# Side-chain recognition in a minibinder for a Uma2 family endonuclease

The target is a Uma2 family endonuclease from a Cytophagales bacterium, and its partner is a 77-residue minibinder.

Target sequence: MTSPAISLKERYTYKDYLTWGDEERWELIDGVAYNMSPGPNTKHQFISQELSGIIWSFLKGKSCRVVTAPFDVRLPKAGQSEDETDTVVQPDVAVFCDPKKFVKQGAIGAPDWVIEVLSPSTATKDLHLKGFLYQSHGVREYWIVDPEKEQVIVHRLNEELQRYTLPQFYDRTDSLTSAVLPELTISLDEIFKAAA

Starting binder sequence: MKKIIASFTREGIEVKLIEDDGVYYYLLTDEDGDEYEVEVEEDDVEEFYYIAASNDKSLEDVIYNSLSAILYIIRNQ

Structure prediction before any mutation:
Amino acid sequence: MTSPAISLKERYTYKDYLTWGDEERWELIDGVAYNMSPGPNTKHQFISQELSGIIWSFLKGKSCRVVTAPFDVRLPKAGQSEDETDTVVQPDVAVFCDPKKFVKQGAIGAPDWVIEVLSPSTATKDLHLKGFLYQSHGVREYWIVDPEKEQVIVHRLNEELQRYTLPQFYDRTDSLTSAVLPELTISLDEIFKAAA
Amino acid sequence: MKKIIASFTREGIEVKLIEDDGVYYYLLTDEDGDEYEVEVEEDDVEEFYYIAASNDKSLEDVIYNSLSAILYIIRNQ
């Protein structure tokens, strides 16, 4: 079976990305630039802060580290140099359990756990594309948090298949545990209440 | 004329990406046999082809993770 014609999108690398200044935020996915839009709204920020704060507090004295956007995460394909990497993301919240991935400017290599909080400017990318991206780089858990519908979609990597299982949907009446930090239980009611 | 351009089945849920005279949509059939249609923009499908080619993967491999978007739309509308 043959594929239809390929899109003629302009391709960029991390080297290009570094020249774009700080007035707007961008992500690169397979060389395609996506504008992250001016800052997320207040509800988005409160949810991101609450999640990162809960995770950070749990991680005191432990080896994993949580980071928040802005924070560049480069996801190179095999054979790409650091400056020629064509995928650079800025997850809202990310947990890394391998400290060797941290470099002077951000991280190189996949987080163990990524949380993206939906906004109008990023919703399509989060819902359609980033699942494939994070799966292909071995992100063990990928959560999509919807501030408006007060839902969380959880993707968990099946390590034998190297594919995410069926996405699981949760609402604010639920409490969740990530396989990355199995002793941490997060009350979704507390997350969404904090953004009210 | 309808054309199925990609399909997969996961855990009892069947998903087909269909093109019909320039209109693209997913047809989801759940484990109970209920069917749902979710429209897809042509630009998104072009991006799926680009991502598949860029990673030496099939279209099915790329759209497999669109199941979360499809279920999100169905669940909220």

The site centres on a target helix bearing Leu127, His128, Leu129 and Phe132. Strands and loops add Asp30, Val32 and Tyr34 in one region, and His155, Arg163 and Phe169 in another. The binder meets this surface mainly through two helices.

All structures and outcomes here are computed, and none has been confirmed by experiment. Each variant is built on and compared with the working design, the best one so far.

## p.Ala69Gly

The p.Ala69Gly variant's predicted affinity seems far lower than that of the starting design. Ala69, in the binder's second helix, rests against target Leu127 and His128, whereas with glycine no reliable binding arrangement emerges. Glycine removes the methyl group and favours helices less, and either effect could matter.

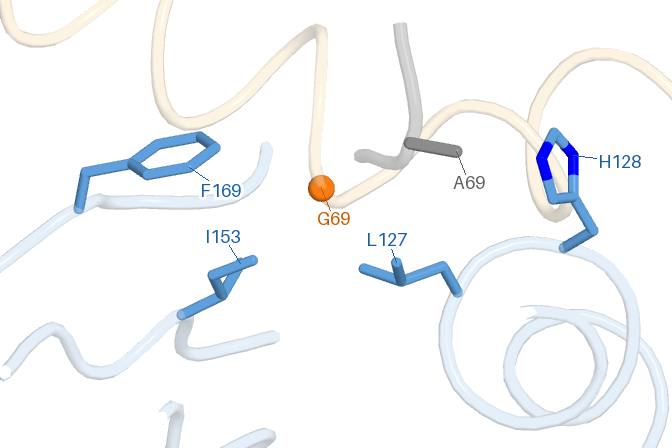
The p.Ala69Gly variant overlaid on the earlier pose near target Leu127 and His128, with old side chains gray, new ones orange and target residues blue. Only one of the repeated predictions is pictured each time, with dashes for its possible hydrogen bonds; the text counts only contacts that most of the models share.

## p.Lys57Val

With the working design as the baseline, p.Lys57Val raises predicted affinity. In the loop between the binder's helices, both lysine and valine touch target Phe132. A compact, uncharged side chain may suit that aromatic ring better than a flexible, charged one. Val57 is carried forward.

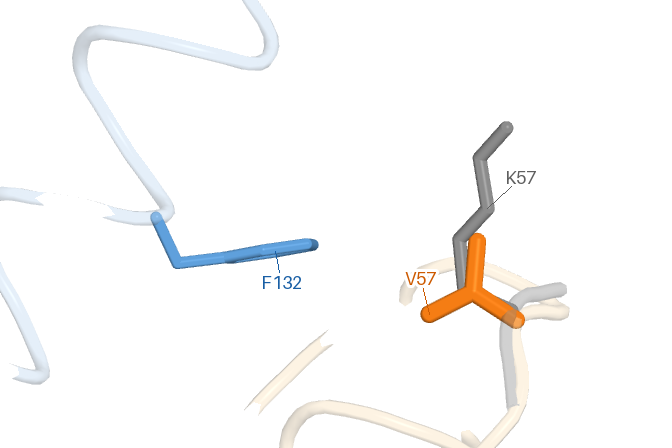
p.Lys57Val beside target Phe132.

## p.Asn65Ala and p.Ala69Gly

Introduced into the working design, p.Asn65Ala and p.Ala69Gly produce a large predicted loss in binding. In the second helix, Asn65 touches target Gly131 and hydrogen-bonds to Gln135, while alanine meets only Phe132. Gly69 gives up target Leu127 and merely grazes His128. The binder shifts, and its Arg10 loses hydrogen bonds to the target backbone. The glycine alone might account for the loss.

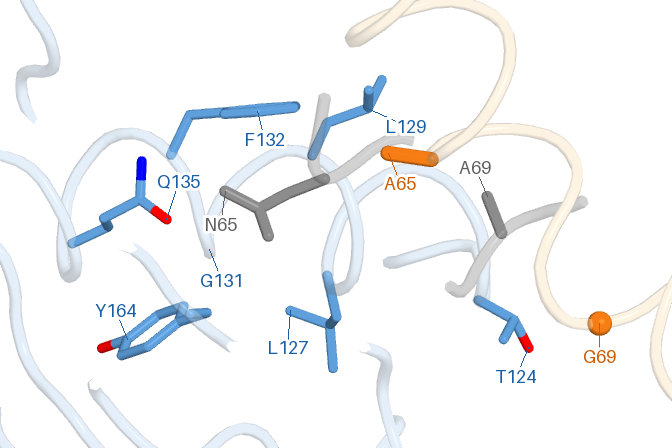
p.Asn65Ala and p.Ala69Gly near target Leu127, Gly131, Phe132 and Gln135.

## p.Ala69Val and p.Arg75Glu

As a result of p.Ala69Val and p.Arg75Glu, predicted affinity decreases sharply. Val69 touches target Leu127 and His128, but binder Tyr72 loses Leu127. Further along the second helix, Glu75 finds no lasting contact where arginine lay against target Phe169. Crowding by the branched valine and loss of the arginine contact are both plausible causes.

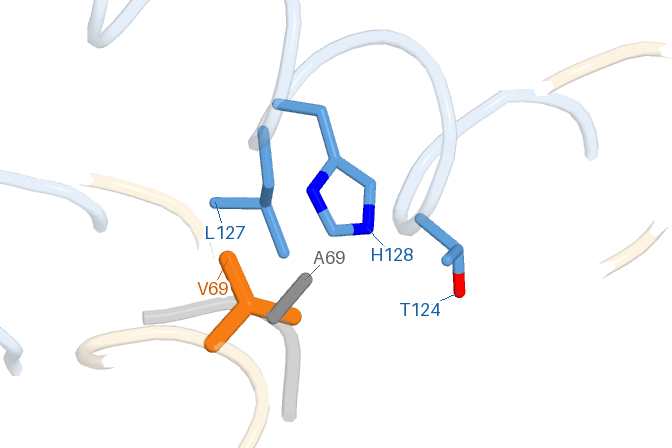
p.Ala69Val near target Thr124, Leu127 and His128.

## p.Ala69Gly with Val57 present

Compared with the working design, which now carries Val57, the p.Ala69Gly variant has far lower predicted affinity. Alanine's contact with target Leu127 disappears, and glycine makes no stable replacement. The first helix also loses contacts with target Val32, Tyr34 and His128, suggesting that one methyl group helps seat the whole binder.

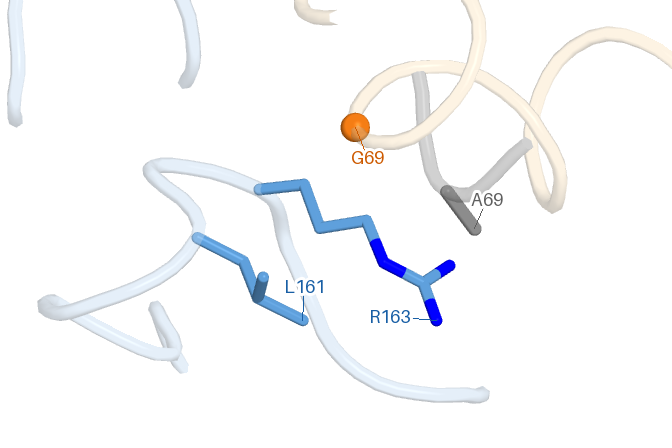
p.Ala69Gly with the old binder overlaid on the new pose, showing target Leu161 and Arg163.

## p.Tyr64Trp and p.Asn65Tyr

Relative to the working design, p.Tyr64Trp and p.Asn65Tyr greatly lower predicted affinity. In the second helix, position 64 trades target Arg163 for Leu166. Tyr65 keeps the hydrogen bond to target Gln135, adds one to Arg163 and touches Phe132 instead of Gly131. However, binder Arg10 loses its bonds to the backbone of target Tyr164 and Thr165 and lies near the like-charged Arg163. The added bulk may satisfy local partners at the expense of the surrounding fit.

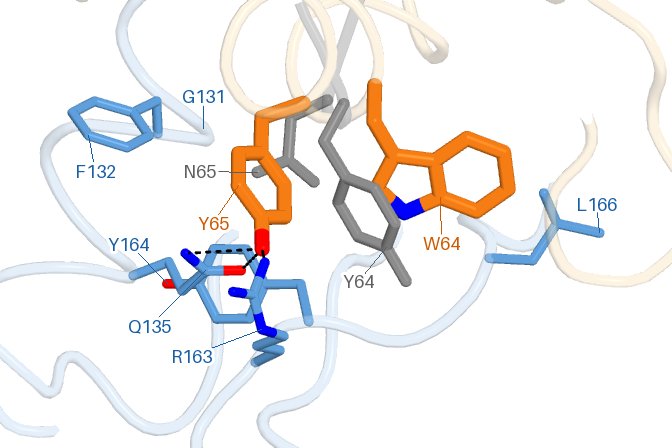
p.Tyr64Trp and p.Asn65Tyr among target Phe132, Gln135, Arg163 and Leu166.

## p.Tyr50His

Placed in the working design, p.Tyr50His produces essentially no net change in predicted binding. Tyr50, in the first helix, hydrogen-bonds to target Arg11 and the Asp30 backbone and touches Val32. Histidine keeps the latter two interactions and rests against Arg11 without the hydrogen bond. Either polar ring appears adequate, and tyrosine stays for now.

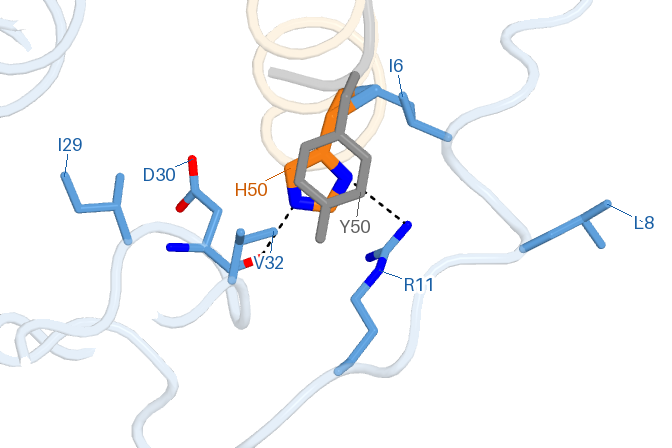
p.Tyr50His beside target Arg11, Asp30 and Val32.

## p.Glu47Asp and p.Ile73Leu

With p.Glu47Asp and p.Ile73Leu, modelled affinity decreases. In the first helix, the shorter Asp47 preserves glutamate's hydrogen bond to target Tyr34 and lies against Tyr34 and Leu129. In the second, Ile73 only brushes target Thr124, and leucine has no consistent partner. These small differences do not explain the decline.

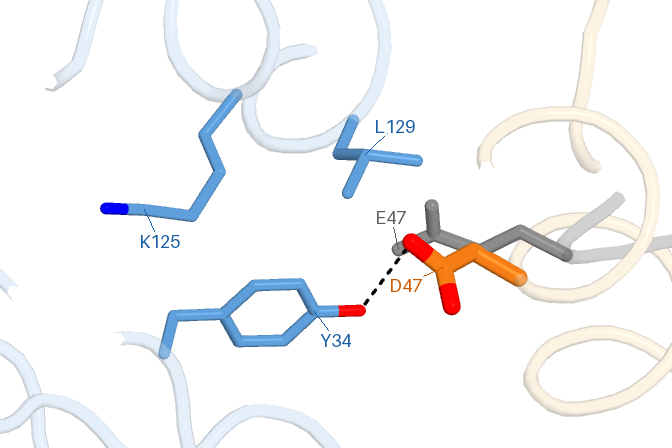
p.Glu47Asp near target Tyr34, Lys125 and Leu129.

## p.Tyr50His and p.Ile51Met

The variant combining p.Tyr50His and p.Ile51Met seems to have higher predicted affinity than the working design. His50 now makes both of tyrosine's hydrogen bonds, to target Arg11 and the Asp30 backbone. Its neighbour Met51 covers target Leu129 and Phe132, as isoleucine did. Since histidine alone is neutral, the gain probably depends on methionine, whose flexible chain may fit this nonpolar patch better. Both substitutions are carried forward.

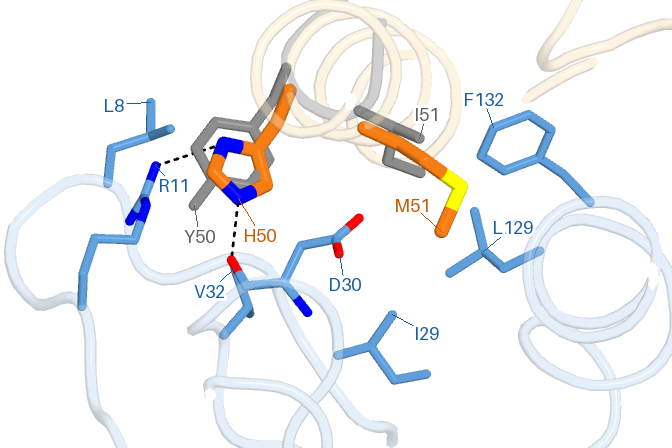
p.Tyr50His and p.Ile51Met with target Arg11, Asp30, Leu129 and Phe132.

## p.Glu47Ile and p.Ser54Glu

Against the updated working design, p.Glu47Ile and p.Ser54Glu keep predicted affinity near baseline. Ile47 retains target Leu129 but loses Tyr34, including the hydrogen bond. Glu54, also in the first helix, touches target Asp30 as serine did, but brings a negative charge near Asp86. New nonpolar contacts elsewhere may offset these costs. Neither substitution is kept.

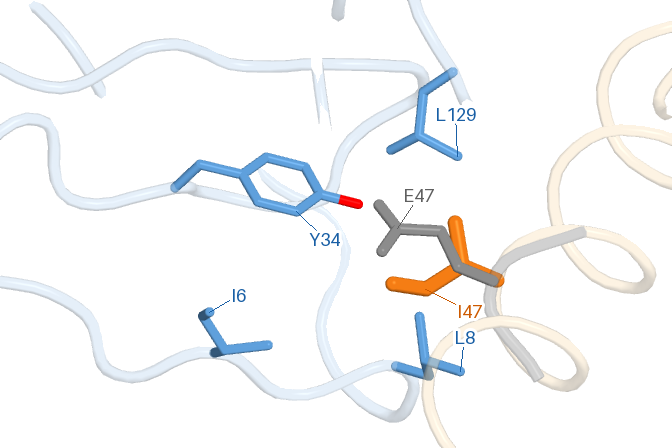
p.Glu47Ile near target Tyr34 and Leu129.

## p.Tyr26Ala

Introduced into the working design, p.Tyr26Ala produces a large predicted loss in binding. Tyr26, on the binder's third strand, scarcely reaches target His128, yet the alanine variant yields no dependable docked structure. So slight a contact does not explain this. The ring may instead support the binder's own fold.

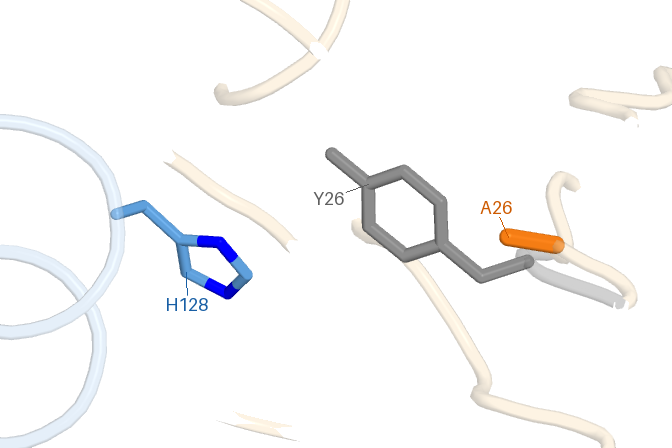
p.Tyr26Ala beside target His128.

## p.Ala69Pro

As a result of p.Ala69Pro, predicted affinity falls steeply. Where alanine sits against target Leu127 and His128, proline leaves the complex without a credible arrangement. Proline cannot donate a backbone hydrogen bond and probably distorts the second helix where it meets the target.

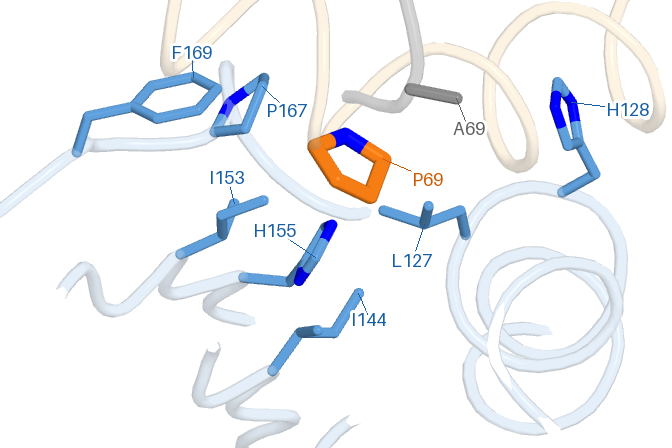
The p.Ala69Pro variant overlaid on the earlier pose near target Leu127, His128 and Ile153.

## p.Glu11Lys

The p.Glu11Lys variant's predicted affinity appears about the same as the working design's. This binder loop position touches target Leu166 with either charge, so the contact probably uses the hydrocarbon stretch common to both side chains. Glutamate is retained.

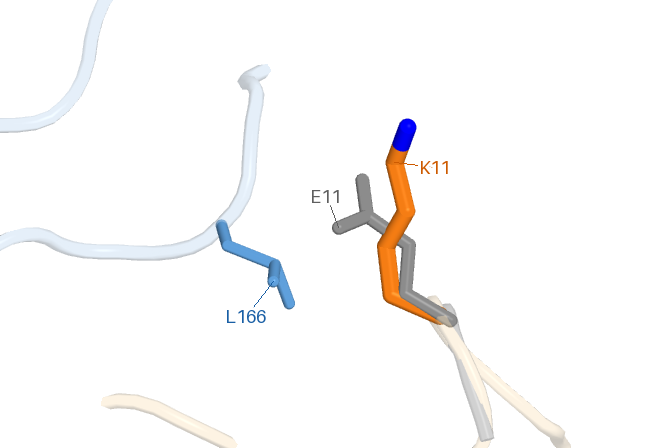
p.Glu11Lys beside target Leu166.

## p.Glu47Met and p.Asn55Asp

Taking the working design as the reference, p.Glu47Met and p.Asn55Asp leave predicted affinity roughly at baseline. Met47 forfeits the hydrogen bond to target Tyr34 but extends its packing to Ile29 and Val32. At the first helix's far end, Asp55 replaces a hydrogen bond to target Asp30 with like-charge proximity, while gaining a salt bridge to Lys77. Gains and costs may cancel, and the pair is set aside.

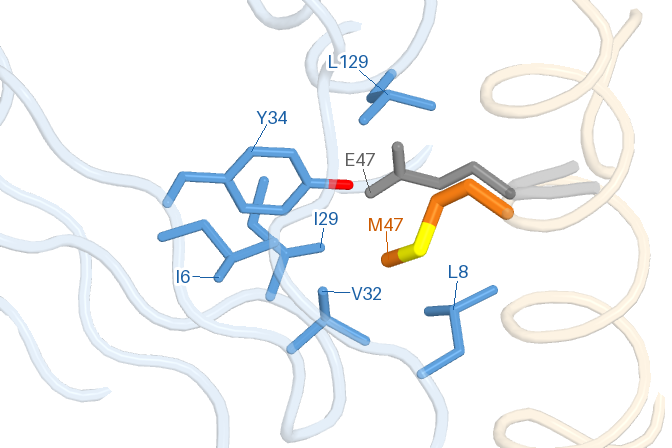
p.Glu47Met among target Ile29, Val32, Tyr34 and Leu129.

## p.Asp44Ile and p.Ser68Ala

Added to the working design, p.Asp44Ile and p.Ser68Ala produce a predicted gain in binding. In the first helix, Asp44 hardly reaches target Thr124, whereas isoleucine lies against Thr124 and His128. In the second, Ala68 gives up serine's hydrogen bond and packing with target His155 but keeps Pro167. Binder Ser66 also gains a hydrogen bond to the target His128 backbone. Better nonpolar fit and alanine's preference for helices could each contribute. Both substitutions are carried forward.

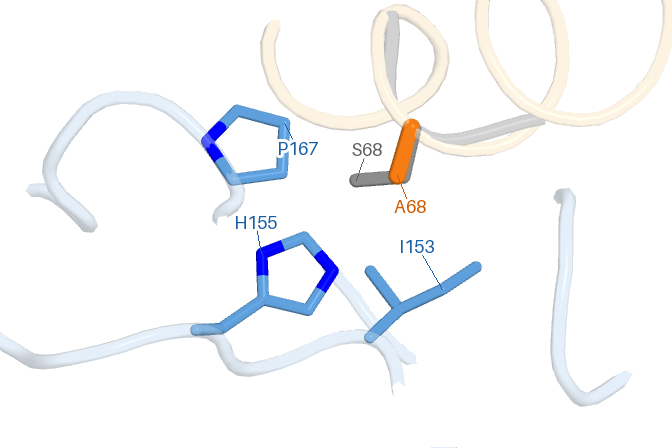
p.Ser68Ala near target Ile153, His155 and Pro167.

## p.Asn65Ala and p.Leu71His

Following p.Asn65Ala and p.Leu71His, computed affinity decreases. Asn65 now touches target Gly131, His155 and Tyr164 and hydrogen-bonds to Gln135, and alanine exchanges all of this for Phe132. Later in the same helix, His71 keeps leucine's contact with target Phe169, but with a more polar surface. Either change could be responsible.

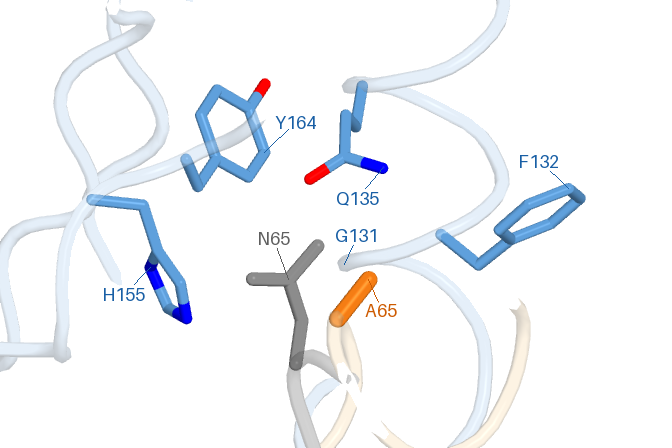
p.Asn65Ala among target Gly131, Phe132, Gln135, His155 and Tyr164.

## p.Phe48His and p.Asn65Ile

The variant with p.Phe48His and p.Asn65Ile seems lower in predicted affinity than the working design. Phe48, in the first helix, covers target His128 and Leu129, whereas histidine offers only a hydrogen bond to the His128 backbone. Ile65 touches target Gly131, Phe132 and Tyr164 but cannot hydrogen-bond to Gln135. Each substitution plausibly mismatches the polarity of its surroundings, though their effects cannot be separated.

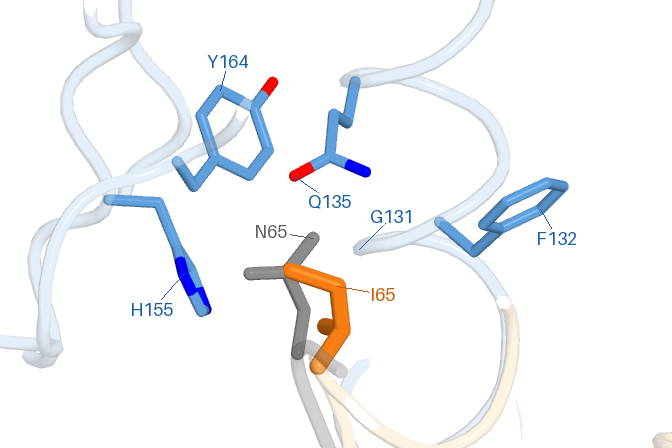
p.Asn65Ile among target Gly131, Phe132, Gln135, His155 and Tyr164.

## The resulting design

The best design overall carries p.Asp44Ile, p.Tyr50His, p.Ile51Met, p.Lys57Val and p.Ser68Ala. Its interface is modelled with confidence, and its predicted binding is far better than that of the starting design.

Final binder sequence: MKKIIASFTREGIEVKLIEDDGVYYYLLTDEDGDEYEVEVEEDIVEEFYHMAASNDVSLEDVIYNSLAAILYIIRNQ

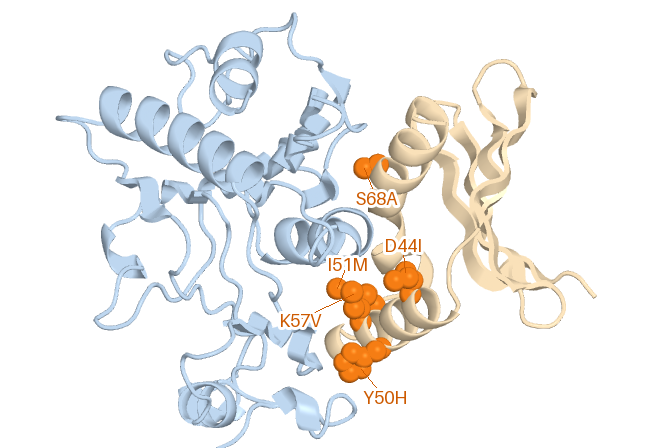
The whole final complex, with the target pale blue, the binder pale orange and side chains that differ from the start as orange spheres.

## What this target asks of a binder

The predictions favour nonpolar cover for the target's central helix, from Thr124 to Phe132, supplied by binder Ile44, Phe48, Met51 and Val57. Facing target Leu127 and His128, binder position 69 calls for alanine, and the nearby position 68 also accommodates it.

Around this core, the favoured design has binder Asn65 hydrogen-bonding to target Gln135, and binder Leu71 and Arg75 against target Phe169. Every variant replacing Asn65 fares worse, though always alongside another substitution. Binder Arg10, bonded to the target backbone, and Tyr72, bonded to target Asp146, also contribute contacts but are never varied. There is more latitude at binder position 11, which accepts either charge, at 50, which accepts tyrosine or histidine, and apparently at 47.

The predictions argue most clearly against glycine or proline at binder position 69 and against trimming Tyr26 to alanine. Evidence from paired substitutions also discourages valine at 69 with glutamate at 75, enlarging both 64 and 65, and making 48 or 71 more polar.